Client: My target is lactoylglutathione lyase: MDKPIEDMRLAQIGFLVNDIEKTKKEFARFFGVEEPETVNSGEFEITKTQYRGEPAPKAKCYMTFFYFGDLQMELIQPNEEPSIWKEHLEQFGEGIHHISFNVKGMQKTISACEDWGMELLQKGEYRRGNGRYAFMDALDSLKVVVELLERDE

The starting minibinder, of 70 residues, is: DELRFALIAAAVAAYLERYLEENGIPNLGGESRPEFQALIDEIVEALGLTEEEVRAAIKQFKLENADDGV

Folding the sequences together gives this model.
């Protein structure tokens, strides 16, 4: 196989923001929809977050989702602890951070992305233990962070 | 009390699950404000609840069904 991503349907566009409640309200006003609920990323004993190859027990964020059919638009407000979310927010400010794709076989896909020339920036398990994500650095080539999402059945 | 609300939340959740399936909507979100109000009014009438009770139950449904992704 000559490509890292089998399913090319875009799953998510993610934003980093300083104030999720404020920005969420602006998007809801712009779309004319009700504000979605805000949730947290979860506790380390379940998420097992690794930031640049090291355990990151204190890295957390708030998240919220708008839906356009199957496509999610995610807003993320990181906490103050080191994480790829906080790092990127500090370096580039608020705005689009990543595009996401659904995958099967997370480690195999991470390896394929690494062979493509991307660095693994962060990975973790979902707050309910039913899936995982990984952020791959494609800023030099694709001008965006690529996120891999995998949900257990 | 907690038991009464749990029963209300379960009834509203069942209603919302059928609503989403019947309308081909993958999740509760993206409704315009008038559409959201119409849904509230429909549940109020169908289940004989107050608007306040329905709004609280919908909020709980949204939190319980919030995406786990990152």
């Amino acid at each position: 196989m000559d490509k890292p991503i089998e399913d090319m349907r875009l799953a998510q566009i993610g934003f980093l923001v300083n104030d999720i409640e404020k920005t969420k309200k602006e998007f809801a006003r712009f779309f004319g929809v009700e504000e979605p609920e805000t949730v947290n990323s979860g506790e380390f004993e379940i998420t097992k977050t690794q930031y640049r190859g090291e355990p990151a027990p204190k890295a957390k964020c708030y998240m919220t989702f708008f839906y356009f059919g199957d496509l999610q638009m995610e807003l993320i407000q990181p906490n103050e602890e080191p994480s790829i979310w906080k790092e990127h927010l500090e370096q580039f400010g608020e705005g689009i951070h990543h595009i996401s794709f659904n995958v099967k076989g997370m480690q195999k896909t991470i390896s394929a992305c690494e062979d493509w020339g991307m660095e693994l920036l962060q990975k973790g398990e979902y707050r309910r233990g039913n899936g995982r994500y990984a952020f791959m650095d494609a800023l030099d080539s694709l001008k965006v962070v690529v996120e891999l999402l995998e949900r257990d059945e | 009390d907690e038991l009464r609300f749990a029963l209300i939340a379960a009834a509203v959740a069942a209603y919302l699950e059928r609503y989403l399936e019947e309308n081909g909507i993958p999740n509760l979100g993206g409704e315009s404000r008038p559409e959201f109000q119409a849904l509230i009014d429909e549940i109020v009438e169908a289940l004989g609840l107050t608007e306040e009770e329905v709004r609280a139950a919908i909020k709980q449904f949204k939190l319980e069904n919030a995406d786990d992704g990152v």

What is the site like?

Consultant: The target's strands present hydrophobic side chains, including M63, F65, Y67, Y133 and L149. Its loops carry acidic E34, E37 and D70, and basic R127 and R128. All structures and outcomes here are computed predictions, untested by experiment.

Client: I'll call the best binder so far the template. What does N27K/A66Q/V70W do to it?

Consultant: The starting binder cannot be placed reliably, so these loop residues have no assignable partners. The variant is predicted to be deleterious. Its placement is also uncertain, leaving no contacts to explain why.

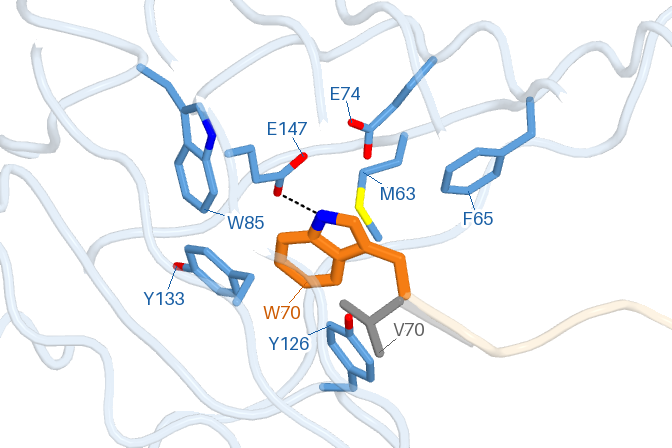
V70W near target M63, W85 and Y133, with the old binder laid onto the new pose; old side chains are gray, new ones orange and target residues blue. These views use one predicted model apiece and draw its polar contacts as dashes; the text goes by what most predictions agree on, which may be fewer bonds.

Client: And K59R/L63Y, in the third helix?

Consultant: Again, the original contacts are unknown. This pair underperforms in silico, and still no dependable binding mode emerges. The starting sequence remains the template.

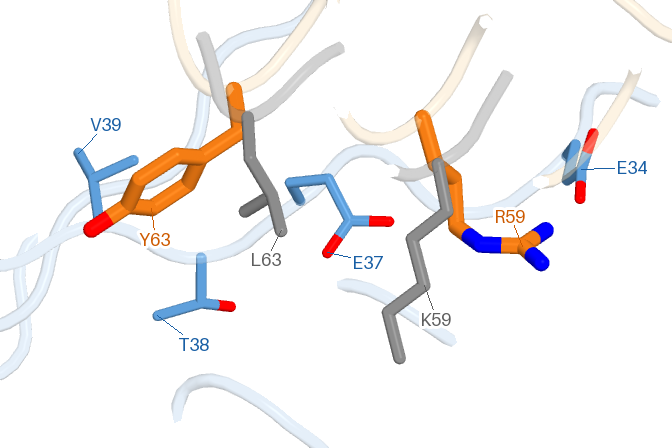
K59R/L63Y beside target E34, E37 and V39.

Client: What about E31L/D68F?

Consultant: Two acidic loop residues without defined partners become hydrophobic. The result is predicted to be neutral, so neither substitution is kept. Binder F68 rests against target Q72 and R151, and L31 grazes target V33, but these contacts bring no clear advantage.

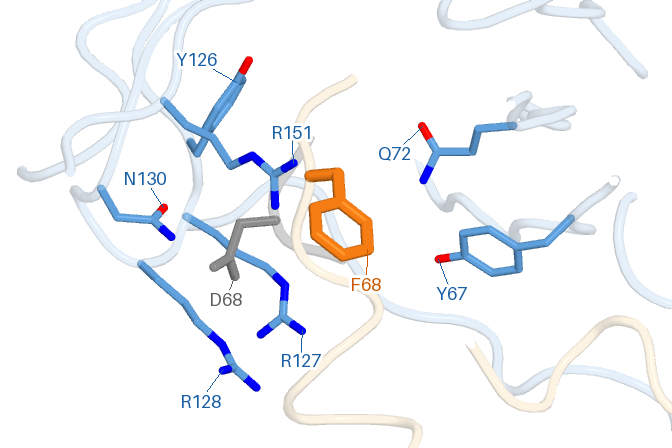
D68F among target Q72, R127, R128 and R151.

Client: How does D68L/V70P fare?

Consultant: Both positions lie in the binder's tail, unplaced in the template. The variant comes out ahead in the prediction and becomes the template. L68 lies against target V39, F65, R127 and R128. P70 nestles among target M63, W85, Y126 and Y133, its backbone hydrogen-bonded to target H98. Burying nonpolar surface probably anchors the tail, though neither substitution can be credited alone.

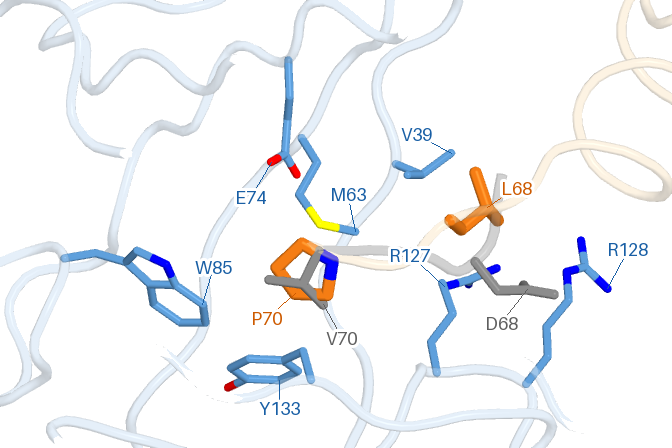
D68L/V70P with target V39, M63, W85 and R128.

Client: What happens with S32T/R33T/D67L?

Consultant: S32 only brushes the target. R33, in the second helix, hydrogen-bonds to the backbone of target G32 and V33 and forms a salt bridge with E34. In the tail, D67's backbone bonds to target Q72. Predicted affinity is far lower, and the binder loses its defined placement. Removing the arginine's pairing is one plausible cause.

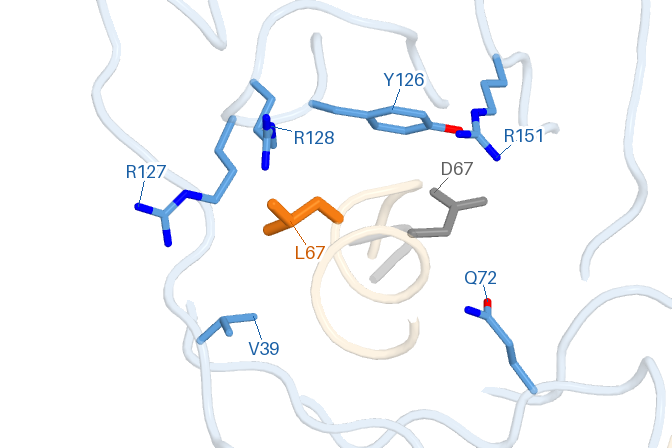
D67L near target Q72, R128 and R151.

Client: And E31W/E64D/L68A?

Consultant: Both glutamates make marginal contact, whereas L68 sits among target V39, F65, R127 and R128. The variant comes out behind in the prediction, with no trustworthy binding mode. Alanine may be too small to cover that patch, although the other substitutions could contribute.

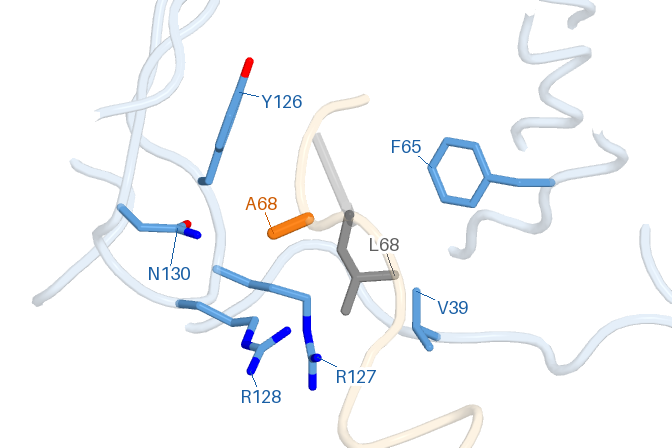
L68A facing target V39, F65, R127 and R128.

Client: What of N27F/F36Y/L63N/E64S?

Consultant: Binder N27, F36 and L63 lean on target Y67, E34 and E37 respectively. L63's backbone also bonds to target R128, which E64 just reaches. The set is predicted to be deleterious. The complex becomes uncertain, and with several contacts altered together, no single cause stands out.

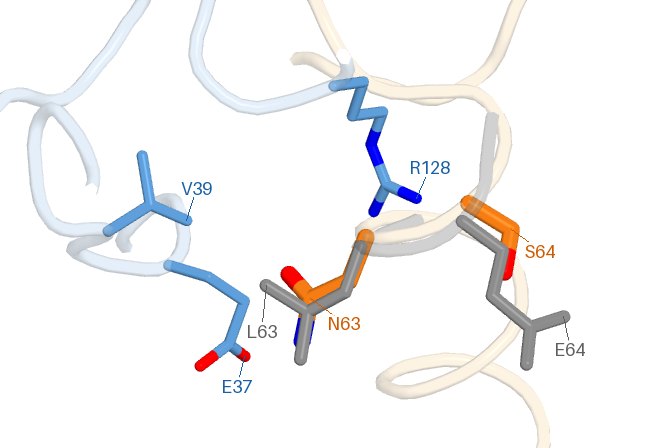
L63N/E64S near target E37, V39 and R128, with the variant laid onto the earlier pose.

Client: How about N27H/E64D/L68F/G69I?

Consultant: N27, E64 and L68 have the contacts just described, while G69 only skims the target around Q12 and Y126. This variant outperforms the template in silico and replaces it. I69 presses against target Y126 and L149, with a backbone hydrogen bond to Q12. F68 keeps target V39, R127 and R128 but not F65; H27 and D64 retain their predecessors' contacts.

Elsewhere, binder P26 meets target G69, and binder A66 and D67 gain hydrogen bonds to target R128 and N130 respectively. P70 loses its bond to target H98, and R33 its packing against target G32. Isoleucine plausibly fills space that glycine leaves empty, but its effect is not isolated.

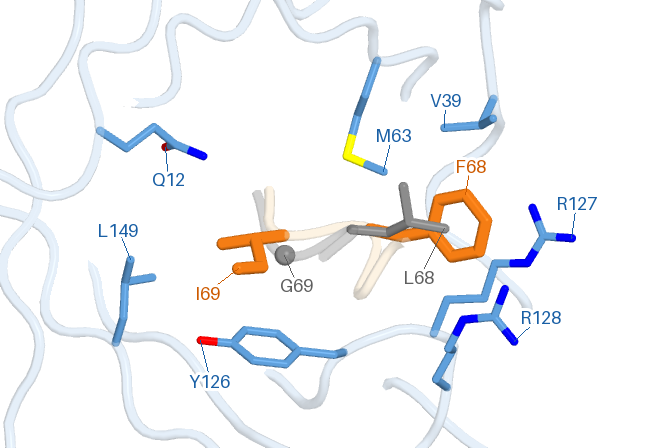
L68F/G69I with target Q12, V39, Y126 and L149.

Client: What does E31L do alone?

Consultant: This loop glutamate lightly contacts target G32 and V33. The substitution is predicted to be beneficial and joins the template. Leucine merely grazes target V33, so direct contacts do not explain the gain.

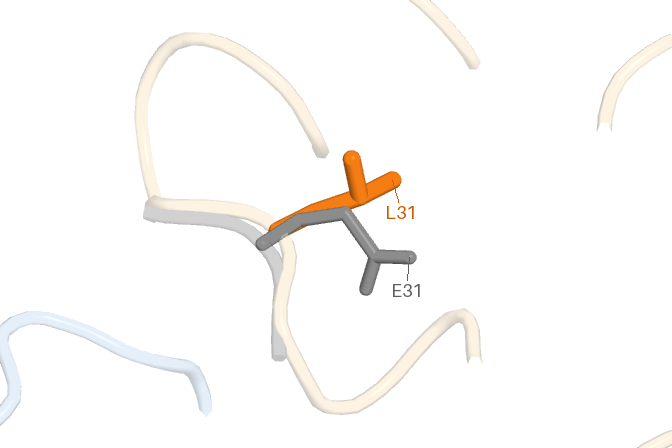
E31L, with no target residue close enough to draw.

Client: And L31N/R33V/D67E/P70A?

Consultant: L31 is peripheral, but R33 pairs with target E34, D67 now engages target N130 and R151, and P70 sits against target M63, Y126 and Y133. The variant falls far behind in the prediction and cannot be placed reliably. It probably weakens the helix and tail attachments together.

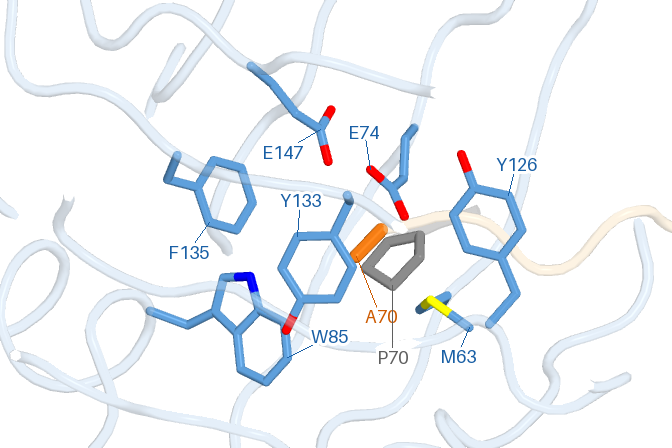
P70A among target M63, W85, Y126 and Y133.

Client: What about L31V/R33N/F36N?

Consultant: L31 brushes target V33, while R33 and F36 both contact target E34. Predicted affinity is much lower. Neither asparagine holds a steady contact, and binder E35 lies near the like-charged target E34. V31 now meets target F31, F66 and F68 and bonds to the backbone of target Y67, apparently without compensating for the second helix's lost grip.

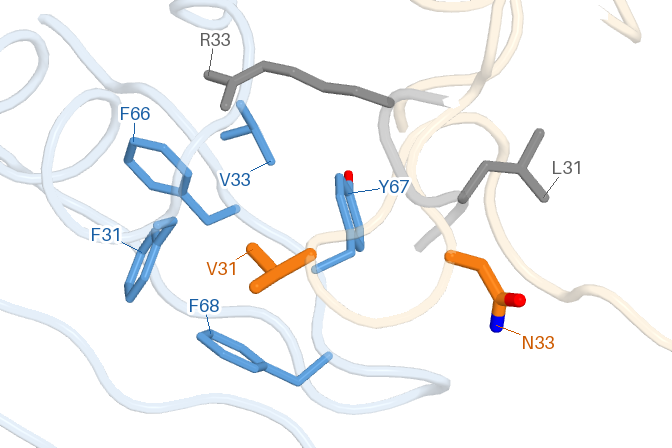
L31V/R33N near target F31, F66 and Y67, with the old binder laid onto the new pose.

Client: How does P26L/D67Q/P70Y do?

Consultant: P26 touches target G69, D67 pairs with target R151, and P70 occupies the aromatic pocket. The combination is predicted to be strongly deleterious, leaving no credible arrangement. Glutamine lacks the charge for that salt bridge, and tyrosine may crowd the pocket; either could matter.

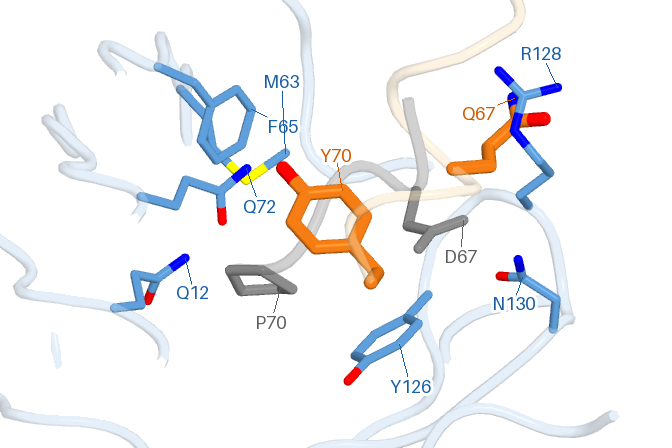
D67Q/P70Y near target M63, Y126 and N130, with the variant laid onto the earlier pose.

Client: And H27W/D64E/I69K/P70N?

Consultant: H27 rests on target Y67 and D64 skims target R128, while I69 and P70 cover the target's hydrophobic surface around Y126. This variant underperforms badly in silico, and its position is unresolved. Charged and polar replacements are likely costly to bury there, since they must shed water.

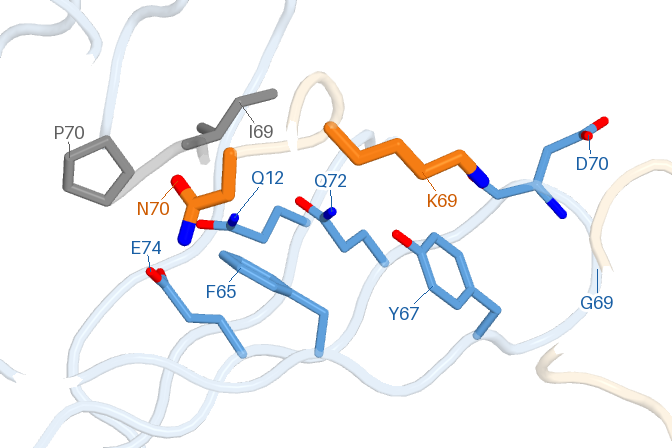
I69K/P70N near target Q12, F65 and Q72, with the variant laid onto the earlier pose.

Client: What comes of S32P/E45A/A66Q?

Consultant: S32 grazes target G32, E45 in the second helix has no steady partner, and A66's backbone bonds to target R128. Predicted affinity is higher, and all three enter the template. Q66 keeps that bond and adds contact with target F65. P32 remains peripheral and A45 unengaged. The added packing or a loop stiffened by proline might be responsible.

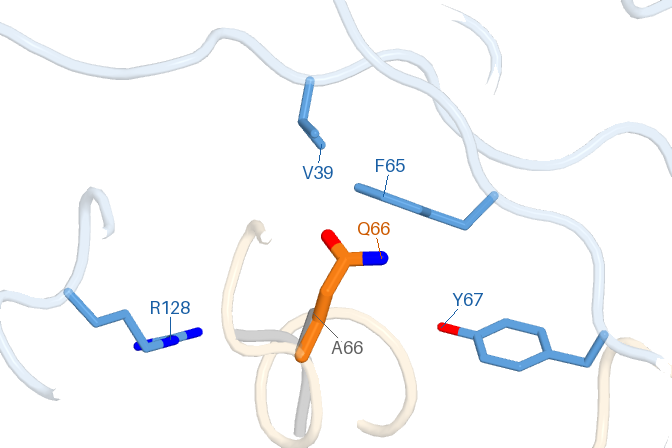
A66Q beside target F65, Y67 and R128.

Client: What about D67E by itself?

Consultant: The aspartate hydrogen-bonds to target N130 and forms a salt bridge with target R151. Glutamate comes out behind in the prediction. The salt bridge survives and binder L63 gains contact with target E37, but the N130 bond disappears. One extra methylene seems to prevent the carboxylate from serving both partners.

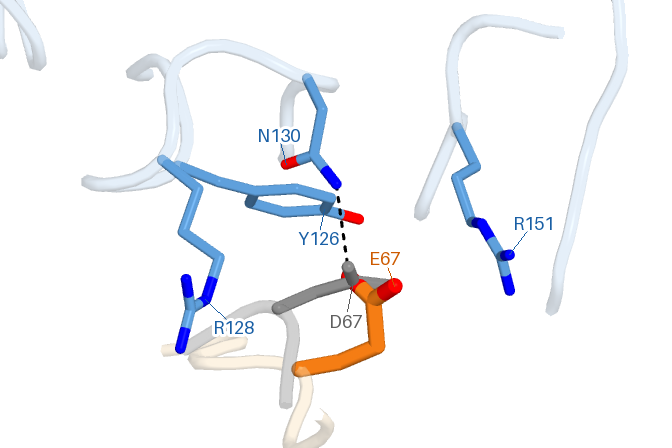
D67E with target N130 and R151.

Client: And D64P/Q66F?

Consultant: D64, in the third helix, just reaches target R128; Q66 contacts target F65 and R128. The pair is predicted to be highly deleterious, with no reliable placement. Proline may disrupt the helix leading into the tail, though phenylalanine could share the blame.

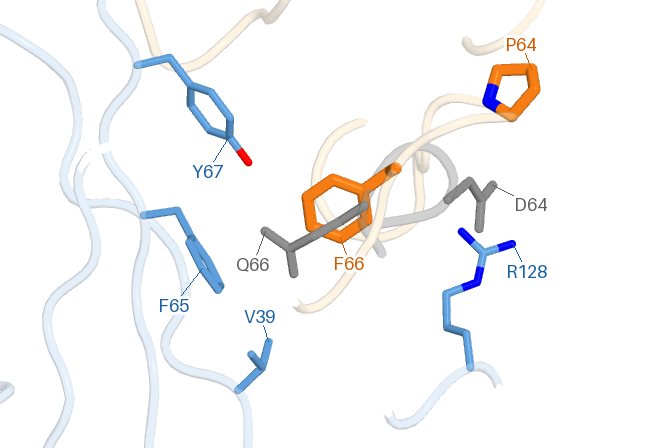
D64P/Q66F near target F65, Y67 and R128.

Client: How about G30F/P32S/K59H?

Consultant: Binder G30 and P32 make glancing loop contacts, and K59 forms a salt bridge with target E37. Predicted affinity is far lower. F30 lies along target Y67, F68 and G69, while H59 trades the salt bridge for a hydrogen bond. Binder K62 picks up target E37 and other hydrogen bonds appear, but R33 loses its salt bridge, P26 its contact with target D70, and Q66 its contact with target F65. The new interactions seem to displace more valuable ones.

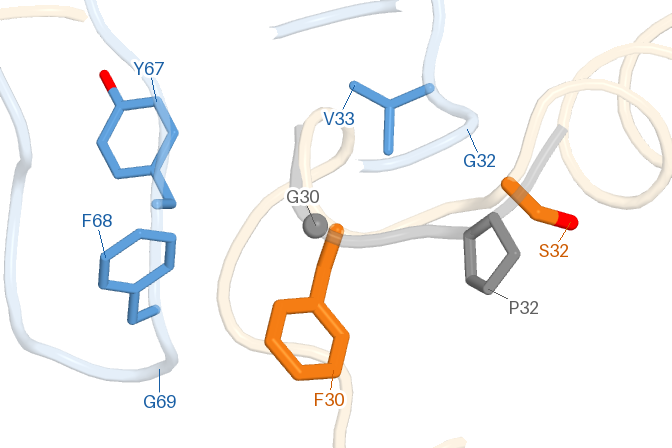
G30F/P32S beside target V33, Y67, F68 and G69.

Client: What does Q66Y/D67I/F68E give?

Consultant: In the template, Q66 meets target F65, D67 holds target N130 and R151, and F68 covers target V39, R127 and R128. The variant underperforms by a wide margin in silico. E68 forms salt bridges with target R127 and R128, but I67 loses the aspartate's polar links and Y66 makes only faint contact. Exposed salt bridges may be too weak to repay those losses.

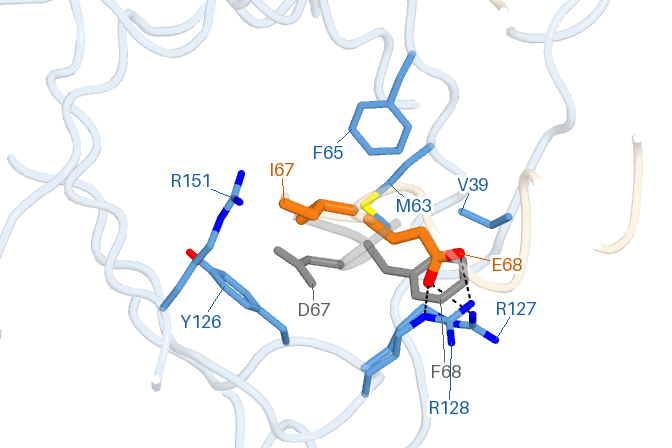
D67I/F68E with target V39, R127, R128 and R151.

Client: And A11R/P26K/G30S?

Consultant: A11, in the first helix, has no steady partner; P26 lies against target G69 and D70; G30 skims target V33 and Y67. The set is predicted to be beneficial and is kept. K26 forms a salt bridge with target D70, while R11 stays unengaged and S30 marginal. That charge pair is the likeliest explanation, although it is not isolated.

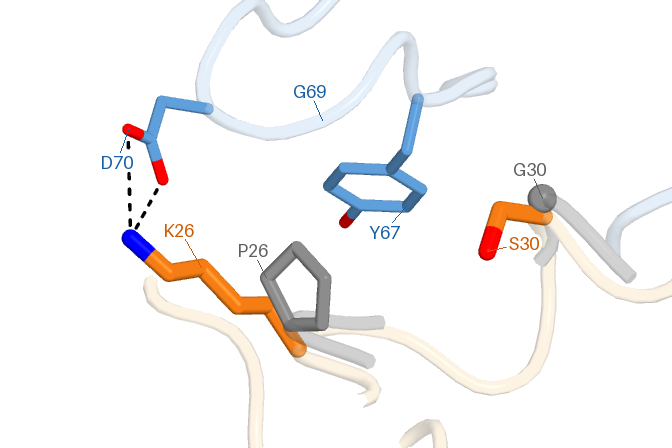
P26K/G30S near target Y67, G69 and D70.

Client: Which design is best overall?

Consultant: That last variant, whose predicted affinity is far higher than the starting binder's and whose interface is confidently modelled: DELRFALIAARVAAYLERYLEENGIKHLGSLPRPEFQALIDEIVAALGLTEEEVRAAIKQFKLDNQDFIP

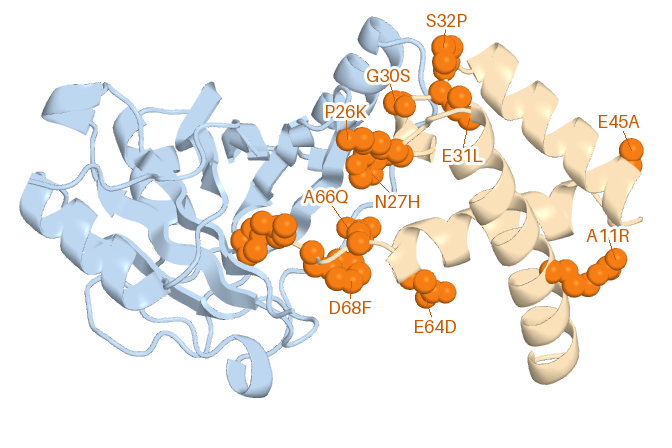
The whole final complex, with the target pale blue, the binder pale orange and side chains differing from the start as orange spheres.

Client: So what does this target want from a binder?

Consultant: The predictions favor a closely fitted hydrophobic tail: F68 against target V39, R127 and R128, I69 against target Y126 and L149, and P70 among target M63, W85, Y126 and Y133. Just before it, Q66 meets target F65, and D67 links target N130 and R151. Aspartate over glutamate at binder position 67, and leucine over glutamate at 31, are the only preferences isolated by single substitutions.

They also favor positive side chains facing the acidic loops: K26 for target D70, R33 and R55 for target E34, and K59 for target E37. Binder H27 and F36 add ring contacts with target Y67 and E34. Judging from the combined variants, avoid shrinking the last three residues or making them polar, putting proline at 64, and giving up the charges at 33, 59 or 67, even for new contacts elsewhere.